# Shaping a minibinder against a nematode glucuronosyltransferase

The target is a glucuronosyltransferase from Strongyloidea nematodes, or possibly one domain of it. Its binding site combines a strand available for backbone pairing, a largely hydrophobic helix face and loops bearing charged residues.

Target sequence: MFRCRVTLLVLSLHSIDAYKFLVYSPIFGYSHTNFMGVIADTLTEAGHDVTVLMPIMDNEEAHKTGVKLTKKIIKTPPHPRVEEWMEQKSAMLSQMWTMQPSVFSLMQAVQNMSTSFAAQCEALITNDVLMKQLADEKFDVGIAEAF

Starting minibinder, 91 residues: GDSVSLTLFLVKKDDDDGLVLKLLVNPNDGDIFPTYIFVNKKRLKRKSSSSSPSKFLKSLYKDLSKVSKKFGSDDSFDFNFVDVFSFSFFN

In silico complex, binder last:
């Protein structure tokens, strides 16, 4: 129980550089949101100022943030086009079980998912209120997963 | 896997927009989920006049290496086949 040693450790921690992080984690699958959530929480534990931007691409998954420690979470609603395609997700998966596999059907599924991410990105960058809020934070680092 | 390995690559430097880093997770299994880290070099320099990019990269690597510890025992980290779809988040 040495107050001097604890004080010196705290002073040493205050000498480390803390940065403002923006972690982009769209909600469409738990393996992705869990991974990005662990990254965000690890940086928060290290003393960084972390904000997680979470566009809700799948409304059924909206509660599965994967974030346990980081408090700054910004959820945004899905673009209408993304919402339409996510409503068709169950039917598309059912058709995949009943369809014969083909390169064309796989390419169509990839195109639909890629278009959904692009539409959600458009929804974010055209939201002037949100873009100003993010710009005012003056983030040092952005983190996003490539799909 | 029970073990997660992290490898950090500097992809782009010395442009007007900053540093771009690529984080590979489990590279021996084929990198399915590259993660990109975008660093604003102007803000990095402004926060610390004595800081260098190499100090920032060492600090970032140390902080992120703890990610592997959190996944190794839980099997909650799953970069499986479902993420084979390629997306251009940044166009």
């Amino acid at each position: 129980m040495f107050r001097c040693r604890v004080t010196l450790l705290v002073l040493s921690l205050h000498s480390i550089d803390a940065y403002k992080f923006l972690v982009y984690s769209p909600i469409f699958g738990y393996s992705h949101t869990n991974f990005m959530g662990v990254i965000a929480d690890t940086l928060t534990e290290a003393g960084h100022d972390v904000t997680v931007l979470m566009p809700i691409m799948d409304n059924e998954e909206a509660h599965k943030t994967g974030v346990k420690l980081t408090k700054k979470i910004i959820k945004t609603p899905p673009h209408p086009r993304v919402e339409e395609w996510m409503e068709q997700k169950s039917a598309m998966l059912s058709q995949m079980w009943t369809m014969q596999p083909s390169v064309f059907s796989l390419m169509q599924a990839v195109q639909n998912m890629s278009t959904s991410f692009a539409a959600q990105c458009e929804a974010l960058i055209t939201n002037d209120v949100l873009m100003k809020q993010l710009a005012d934070e003056k983030f040092d680092v952005g983190i996003a997963e490539a799909f | 896997g029970d073990s997660v390995s992290l490898t950090l690559f500097l992809v782009k430097k010395d442009d007007d927009d900053g540093l771009v880093l690529k984080l590979l997770v489990n590279p021996n299994d084929g990198d399915i989920f590259p993660t990109y880290i975008f660093v604003n070099k102007k803000r990095l320099k402004r926060k610390s006049s004595s800081s260098s990019p190499s100090k920032f990269l060492k600090s970032l690597y140390k902080d992120l290496s703890k990610v592997s510890k959190k996944f190794g025992s839980d099997d909650s980290f799953d970069f499986n086949f479902v993420d084979v779809f390629s997306f251009s988040f940044f166009n």

Nothing here has been measured at the bench: structures and binding outcomes alike are computed. Each variant makes substitutions in the binder and is compared with the baseline, the best design so far.

## The binder's second helix and its neighbours

Is Leu44Val likely to make the binder stickier toward the target?

Result: Yes, it is predicted to be stickier, and Val44 enters the baseline. Both side chains rest against target Tyr19 from the binder's second helix, but the pose shifts with valine. The shorter side chain may let the binder settle more comfortably while keeping a hydrophobic contact.

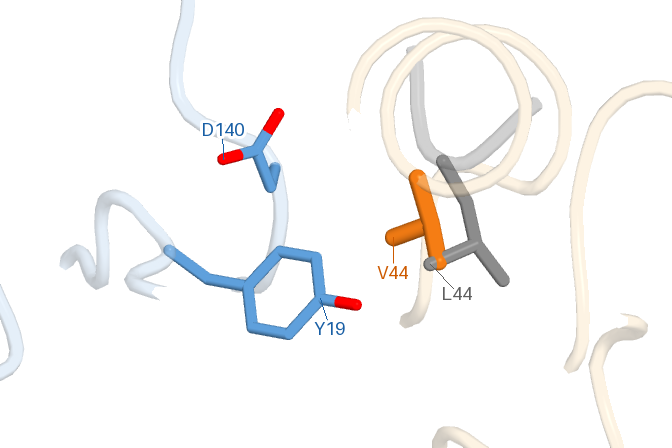
Leu44Val beside target Tyr19 and Asp140, with the old side chain gray, the new one orange and target residues blue. Throughout, dashed lines are the polar contacts of just the one model drawn; a bond that most other predictions lack is treated as absent in the text.

Is Thr35Asn + Tyr36Trp + Leu60Phe + Val67Gln an upgrade over the baseline?

Result: No, it is a large predicted downgrade, with no reliable bound arrangement. In the baseline, binder Leu60 meets target Phe21, and binder Val67 meets target Val38, Ile39 and Thr42. Extra bulk and polarity could disturb this packing, though no single substitution can be blamed.

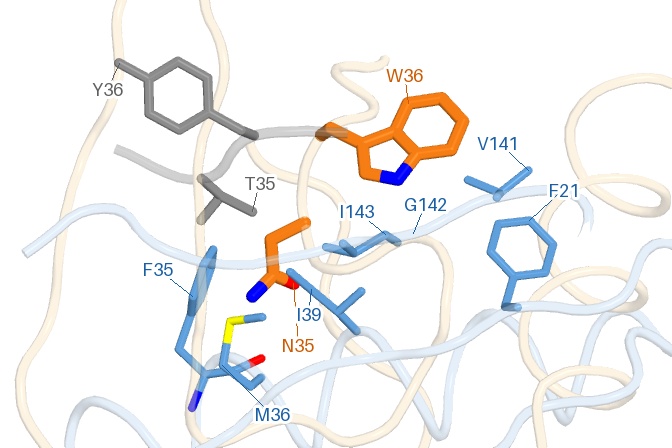
Tyr36Trp and Thr35Asn overlaid on the baseline pose, near target Phe35, Met36 and Ile143.

Is complex formation favoured or disfavoured by Val44Phe?

Result: Strongly disfavoured, in the prediction. Valine sits against target Tyr19, whereas phenylalanine leaves the binder without a convincing placement. Together with the gain from shortening leucine, this suggests limited room here.

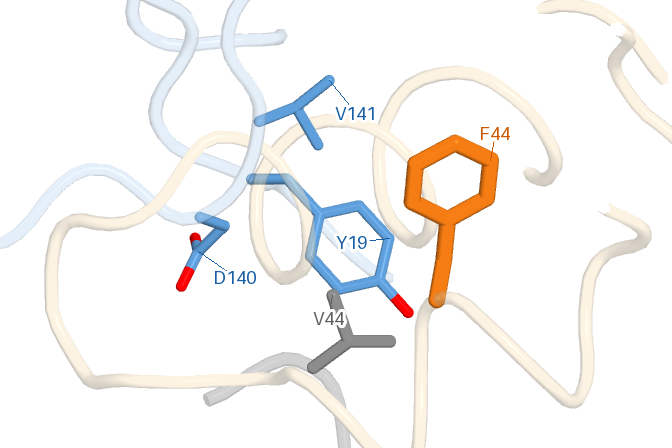
Val44Phe overlaid on the baseline pose, near target Tyr19, Asp140 and Val141.

## The pairing strand and the flanking helices

Could Thr35Ile weaken the interaction?

Result: Unlikely; predicted binding stays similar, and the baseline stands. Threonine, on the binder strand that pairs with the target, only grazes the surface. Isoleucine reaches target Phe35, Met36 and Glu145, yet the added contact brings no clear benefit.

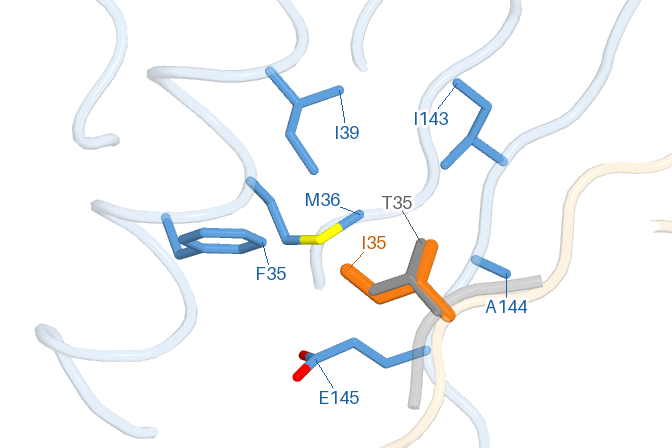
Thr35Ile among target Phe35, Met36 and Glu145.

Should Thr35Leu + Val39Phe make the binder stickier?

Result: No, it is predicted to be less sticky. Both original strand residues make only glancing contact, position 39 with target Asp140 and Val141. Larger side chains might crowd the paired strands, but the variant's pose is too uncertain to tell.

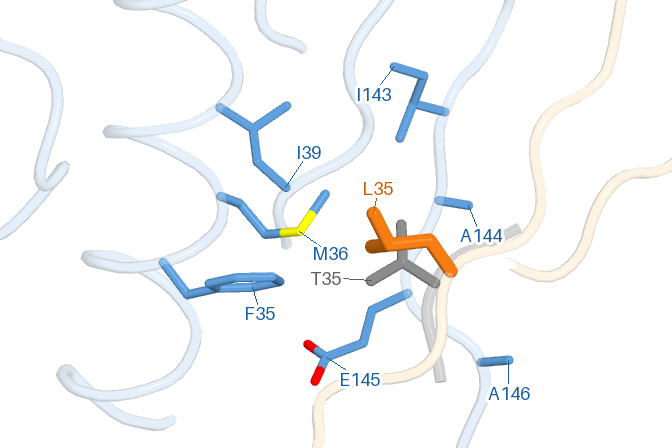
Thr35Leu near target Phe35, Met36, Ile39 and Ile143.

Is Asp63Glu an upgrade for binding?

Result: No, it is a steep computed downgrade. Aspartate, on the binder's third helix, touches target Ala46 and hydrogen-bonds to target His48; with glutamate, no dependable pose emerges. Since the charge is the same, the extra length is the likely problem.

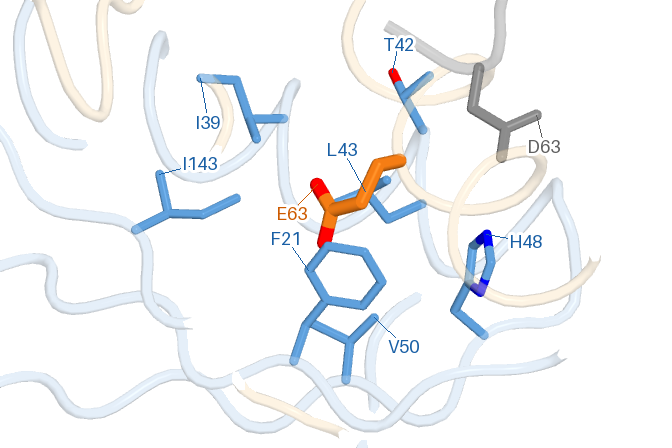
Asp63Glu overlaid on the baseline pose, near target Thr42, Leu43 and His48.

Does Val44Thr + Asp63Gln favour or disfavour complex formation?

Result: It is predicted to disfavour it. Threonine still meets target Tyr19, glutamine retains target Ala46 and His48, and new hydrogen bonds appear elsewhere, so the contacts do not explain the loss. Added polarity at 44, or a longer, uncharged residue at 63, could be responsible.

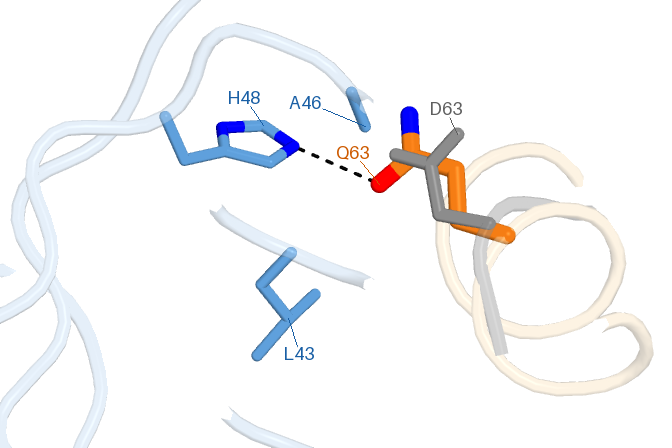
Asp63Gln beside target Leu43, Ala46 and His48.

Could Tyr36Phe weaken the interaction?

Result: Unlikely; modelled binding is about the same, and the substitution is not adopted. Either residue lies against target Ala146 and makes a backbone hydrogen bond with target Ala144. Strand pairing uses main-chain atoms, which may be why the hydroxyl is dispensable.

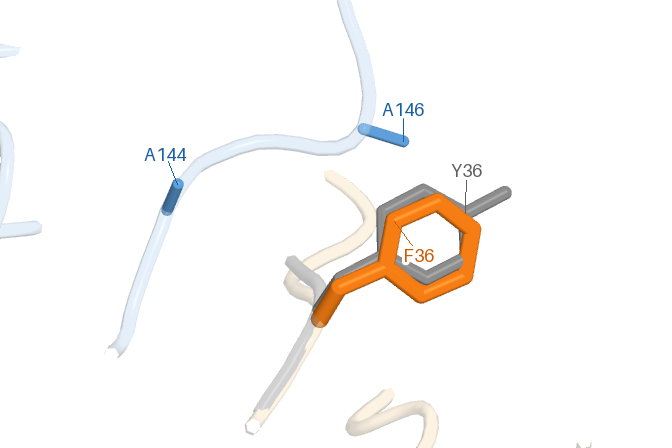
Tyr36Phe beside target Ala144 and Ala146.

## The start of the pairing strand and the charged rim

Is Asp31Asn + Phe33Tyr likely to make the binder stickier?

Result: No, it is predicted to be far less sticky, with no trustworthy pose. Asparagine removes a negative charge near target Glu145, which looks helpful, while tyrosine adds a hydroxyl to a ring resting on target Glu145 and Phe147. The original contacts do not reveal which change does the damage.

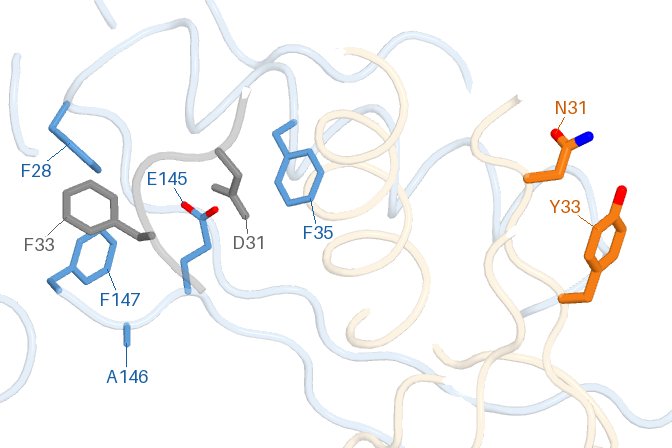
Phe33Tyr and Asp31Asn overlaid on the baseline pose, near target Phe35, Glu145 and Phe147.

Is Pro34Arg + Arg43Trp + Ser48Arg + Lys66Tyr an upgrade?

Result: No, it is a major predicted downgrade, and the binder cannot be placed with confidence. In the baseline, binder Pro34 pairs with the backbone of target Ala146, and binder Arg43 lies against target Lys138 and Asp140. Tryptophan may suit that charged loop poorly, but all four substitutions add bulk.

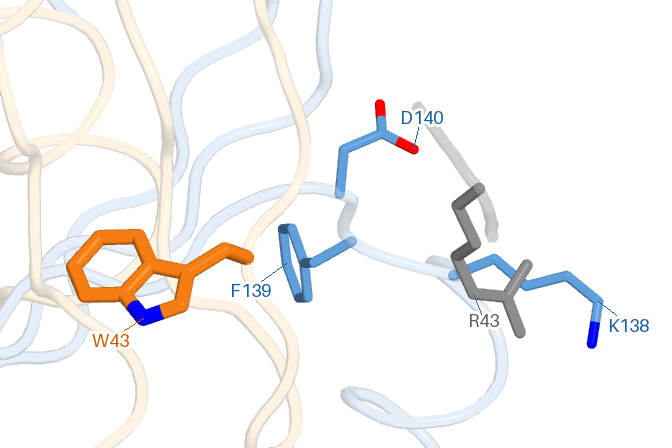
Arg43Trp overlaid on the baseline pose, near target Lys138, Phe139 and Asp140.

Is complex formation favoured or disfavoured by Pro34Asp + Lys47Ile?

Result: Heavily disfavoured, by prediction, with no credible pose. Binder Lys47 lies along target Tyr19 and forms a salt bridge with target Asp140, which isoleucine cannot replace. Aspartate also adds negative charge to the strand passing target Glu145. Either could contribute.

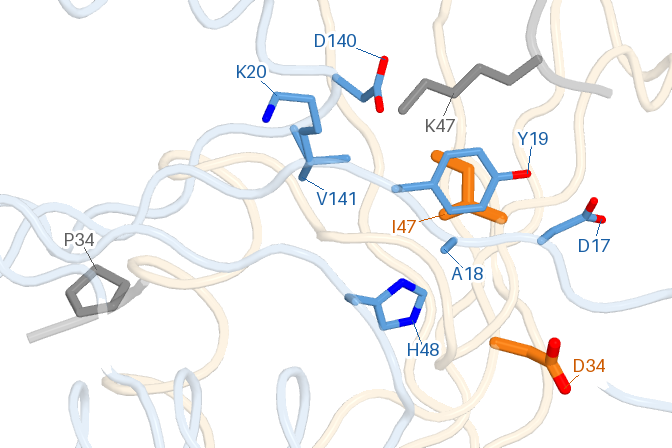
Lys47Ile and Pro34Asp overlaid on the baseline pose, with target Asp17, Tyr19 and Asp140.

Could Phe33Arg + Lys70Arg weaken the interaction?

Result: Unlikely; binding is expected to stay similar, so the baseline is kept. In a shifted pose, binder Arg33 trades packing against target Glu145 and Phe147 for a salt bridge to Glu145 and contact with target Phe35. Binder Arg70 preserves the bridge to target Glu45 and adds a hydrogen bond to target Thr42. The gains may merely offset the lost aromatic packing.

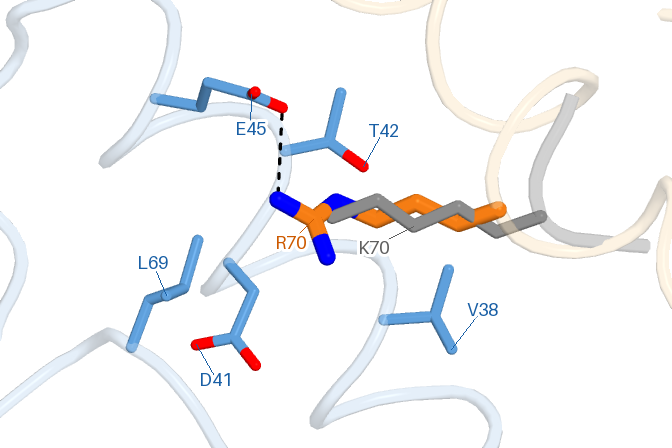
Lys70Arg beside target Val38, Asp41, Thr42 and Glu45.

Is Phe33Arg + Pro34Thr + Thr35Leu + Tyr36Phe likely to make the binder stickier?

Result: Yes, it is predicted to be stickier, and all four join the baseline. Binder Arg33 bridges to target Glu145, hydrogen-bonds to target Ser31 and leans on target Phe35. Where threonine only skimmed the surface, binder Leu35 nestles among target Phe35, Met36, Ile39, Ile143 and Glu145. Binder Thr34 and Phe36 preserve the backbone pairing.

Charge matching and fuller hydrophobic packing plausibly work together here. No substitution earns sole credit, and three have already appeared in variants that brought no gain.

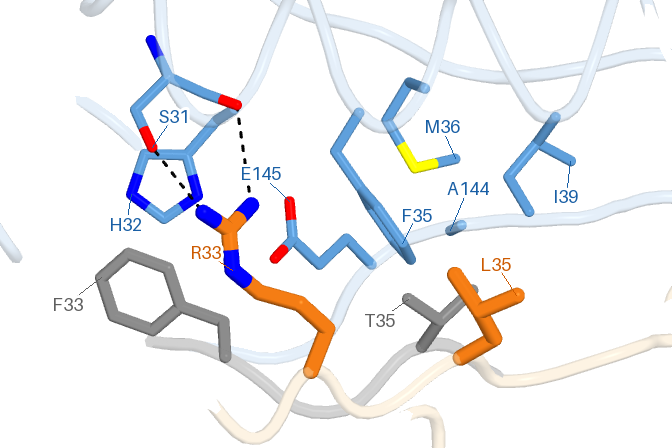
Thr35Leu and Phe33Arg among target Ser31, Phe35, Met36 and Glu145.

## Around the edges of the interface

Is Tyr61Ile an upgrade over this baseline?

Result: No, it is a predicted sideways move and is set aside. Neither residue makes lasting target contact from this spot on the third helix. Binder Leu64 loses touch with target Ile39, at no evident cost.

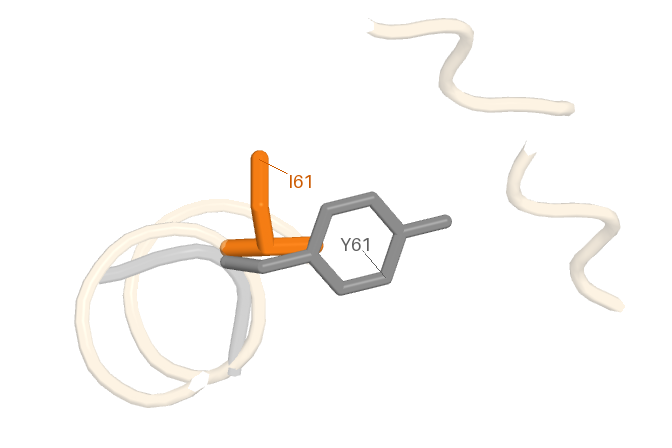
Tyr61Ile, with no target residue close enough to draw.

Does Val39Phe + Lys55Ser favour or disfavour the complex?

Result: The modelled complex is disfavoured. Phenylalanine presses on target Val141, which valine only brushed, and serine comes just within reach of target Asp17. The pose shifts, and binder Leu64 parts from target Ile39. Both variants containing Val39Phe fare worse, casting suspicion on its bulk without isolating it.

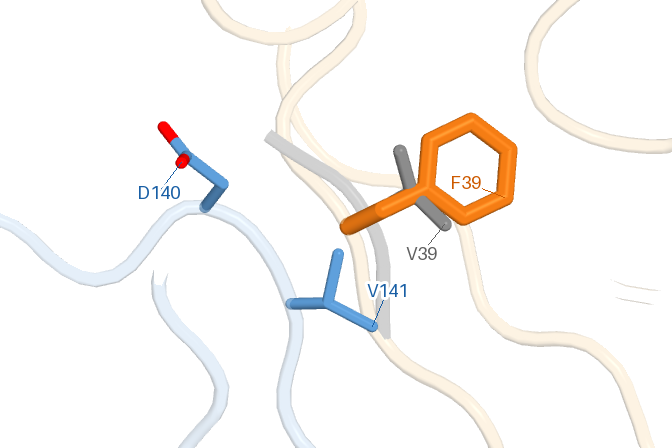
Val39Phe beside target Asp140 and Val141.

Could Arg46Lys weaken the interaction?

Result: Unlikely; computed binding stays similar, and arginine remains. The swap conserves positive charge on the second helix, and neither side chain consistently reaches the target.

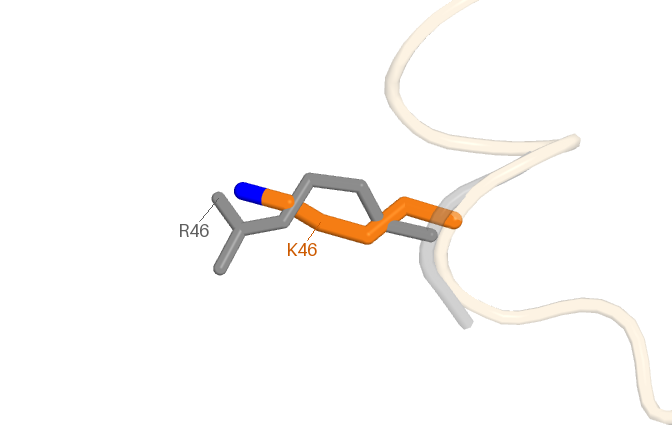
Arg46Lys, with no target residue in drawing range.

Should Tyr61Ile + Phe89Lys make the binder stickier?

Result: No, predicted binding is essentially unchanged, and neither is kept. Both the helix position and the loop position lack stable target contacts before and after, which probably explains why even a new charge is tolerated.

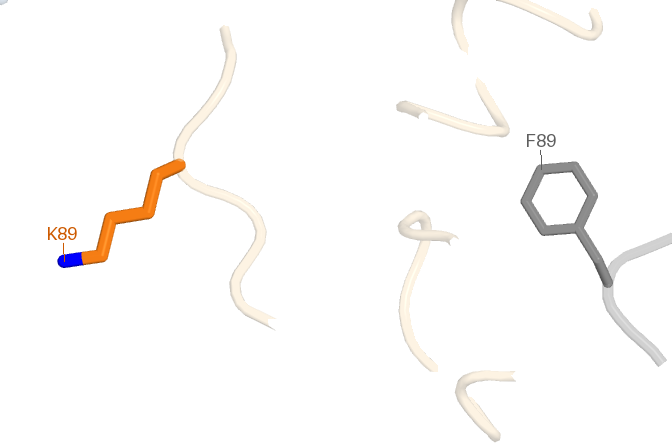
Phe89Lys, with the old binder overlaid on the new pose and no target residue near enough to draw.

## The first strand and the target's helix face

Is Pro27Val + Pro53Ile an upgrade?

Result: Yes, it is a large predicted upgrade, and both enter the baseline. On the binder's first strand, Val27 sits against target Phe35, which proline scarcely reached. Position 53, in the third helix, has no persistent target contact either way.

Proline lacks the backbone hydrogen that strands and helices use for hydrogen bonding, so either replacement might also steady the binder's fold. Their contributions cannot be separated.

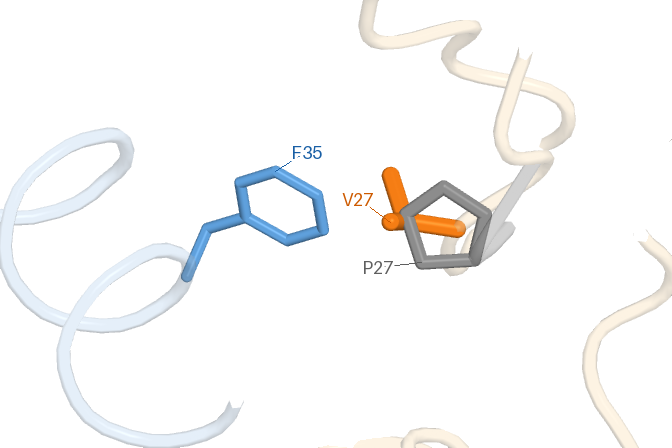
Pro27Val beside target Phe35.

Is complex formation favoured or disfavoured by Val27Trp + Arg33Gln + Val44Tyr + Val67Ile?

Result: Strongly disfavoured in the prediction, so the baseline holds. The pose shifts, with binder Trp27 losing target Phe35 and binder Tyr44 losing target Tyr19. Binder Gln33 gives up the bonds to target Ser31 and Glu145. Binder Ile67 adds contact with target Thr42, and binder Arg43 gains a salt bridge to target Asp140, but these apparently cannot compensate. The large rings may simply not fit where valines do.

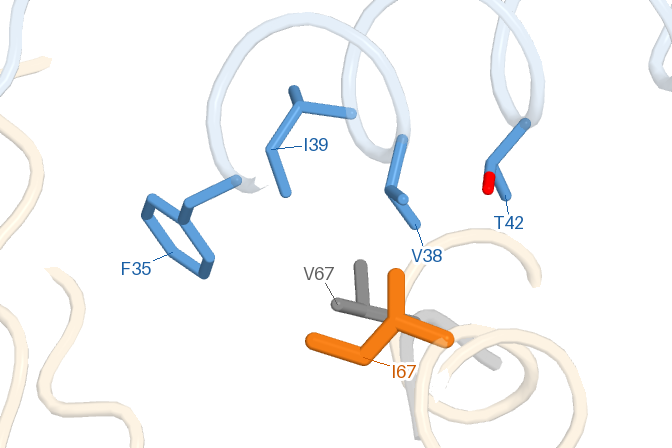
Val67Ile beside target Phe35, Val38, Ile39 and Thr42.

## The whole interface

The best design carries Pro27Val + Phe33Arg + Pro34Thr + Thr35Leu + Tyr36Phe + Leu44Val + Pro53Ile. It is predicted to bind far better than the starting design, with a confidently modelled interface.

Final sequence: GDSVSLTLFLVKKDDDDGLVLKLLVNVNDGDIRTLFIFVNKKRVKRKSSSSSISKFLKSLYKDLSKVSKKFGSDDSFDFNFVDVFSFSFFN

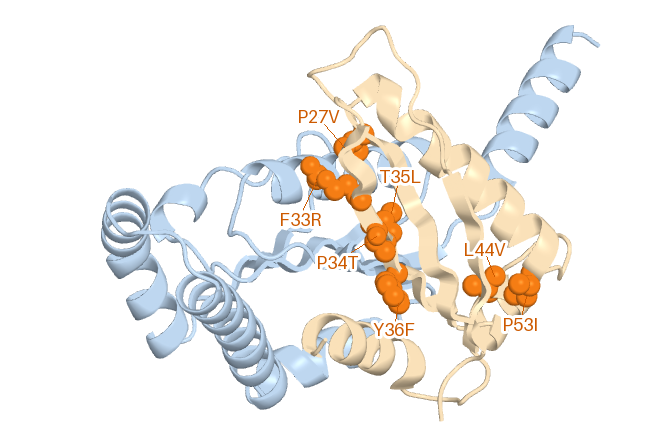
The final complex, with the target pale blue, the binder pale orange and side chains that differ from the start as orange spheres.

The predictions favour a binder strand whose positions 34, 36, 38 and 40 pair with the backbone of target Ala146, Ala144, Gly142 and Asp140. Beside it, they favour hydrophobic cover for target Phe35 from binder Val25, Val27, Leu35 and Phe71, with binder Arg33 reaching target Ser31 and Glu145. Replacing the prolines at 27 and 53 with branched hydrophobic residues helps, at least as a pair.

On the binder's helices, the favoured arrangement has a small hydrophobic residue at 44 against target Tyr19, a short aspartate at 63 for target His48, and positive side chains at 47 and 70 for target Asp140 and Glu45. Binder Phe56, Leu60, Leu64 and Val67 supply the third helix's nonpolar face.

The predictions argue against an aromatic ring at binder position 44 or a longer side chain at 63 and, less certainly, against large rings at 27 and 39. They seem to reward side chains that fit the available space, since extra contacts alone often bring no gain.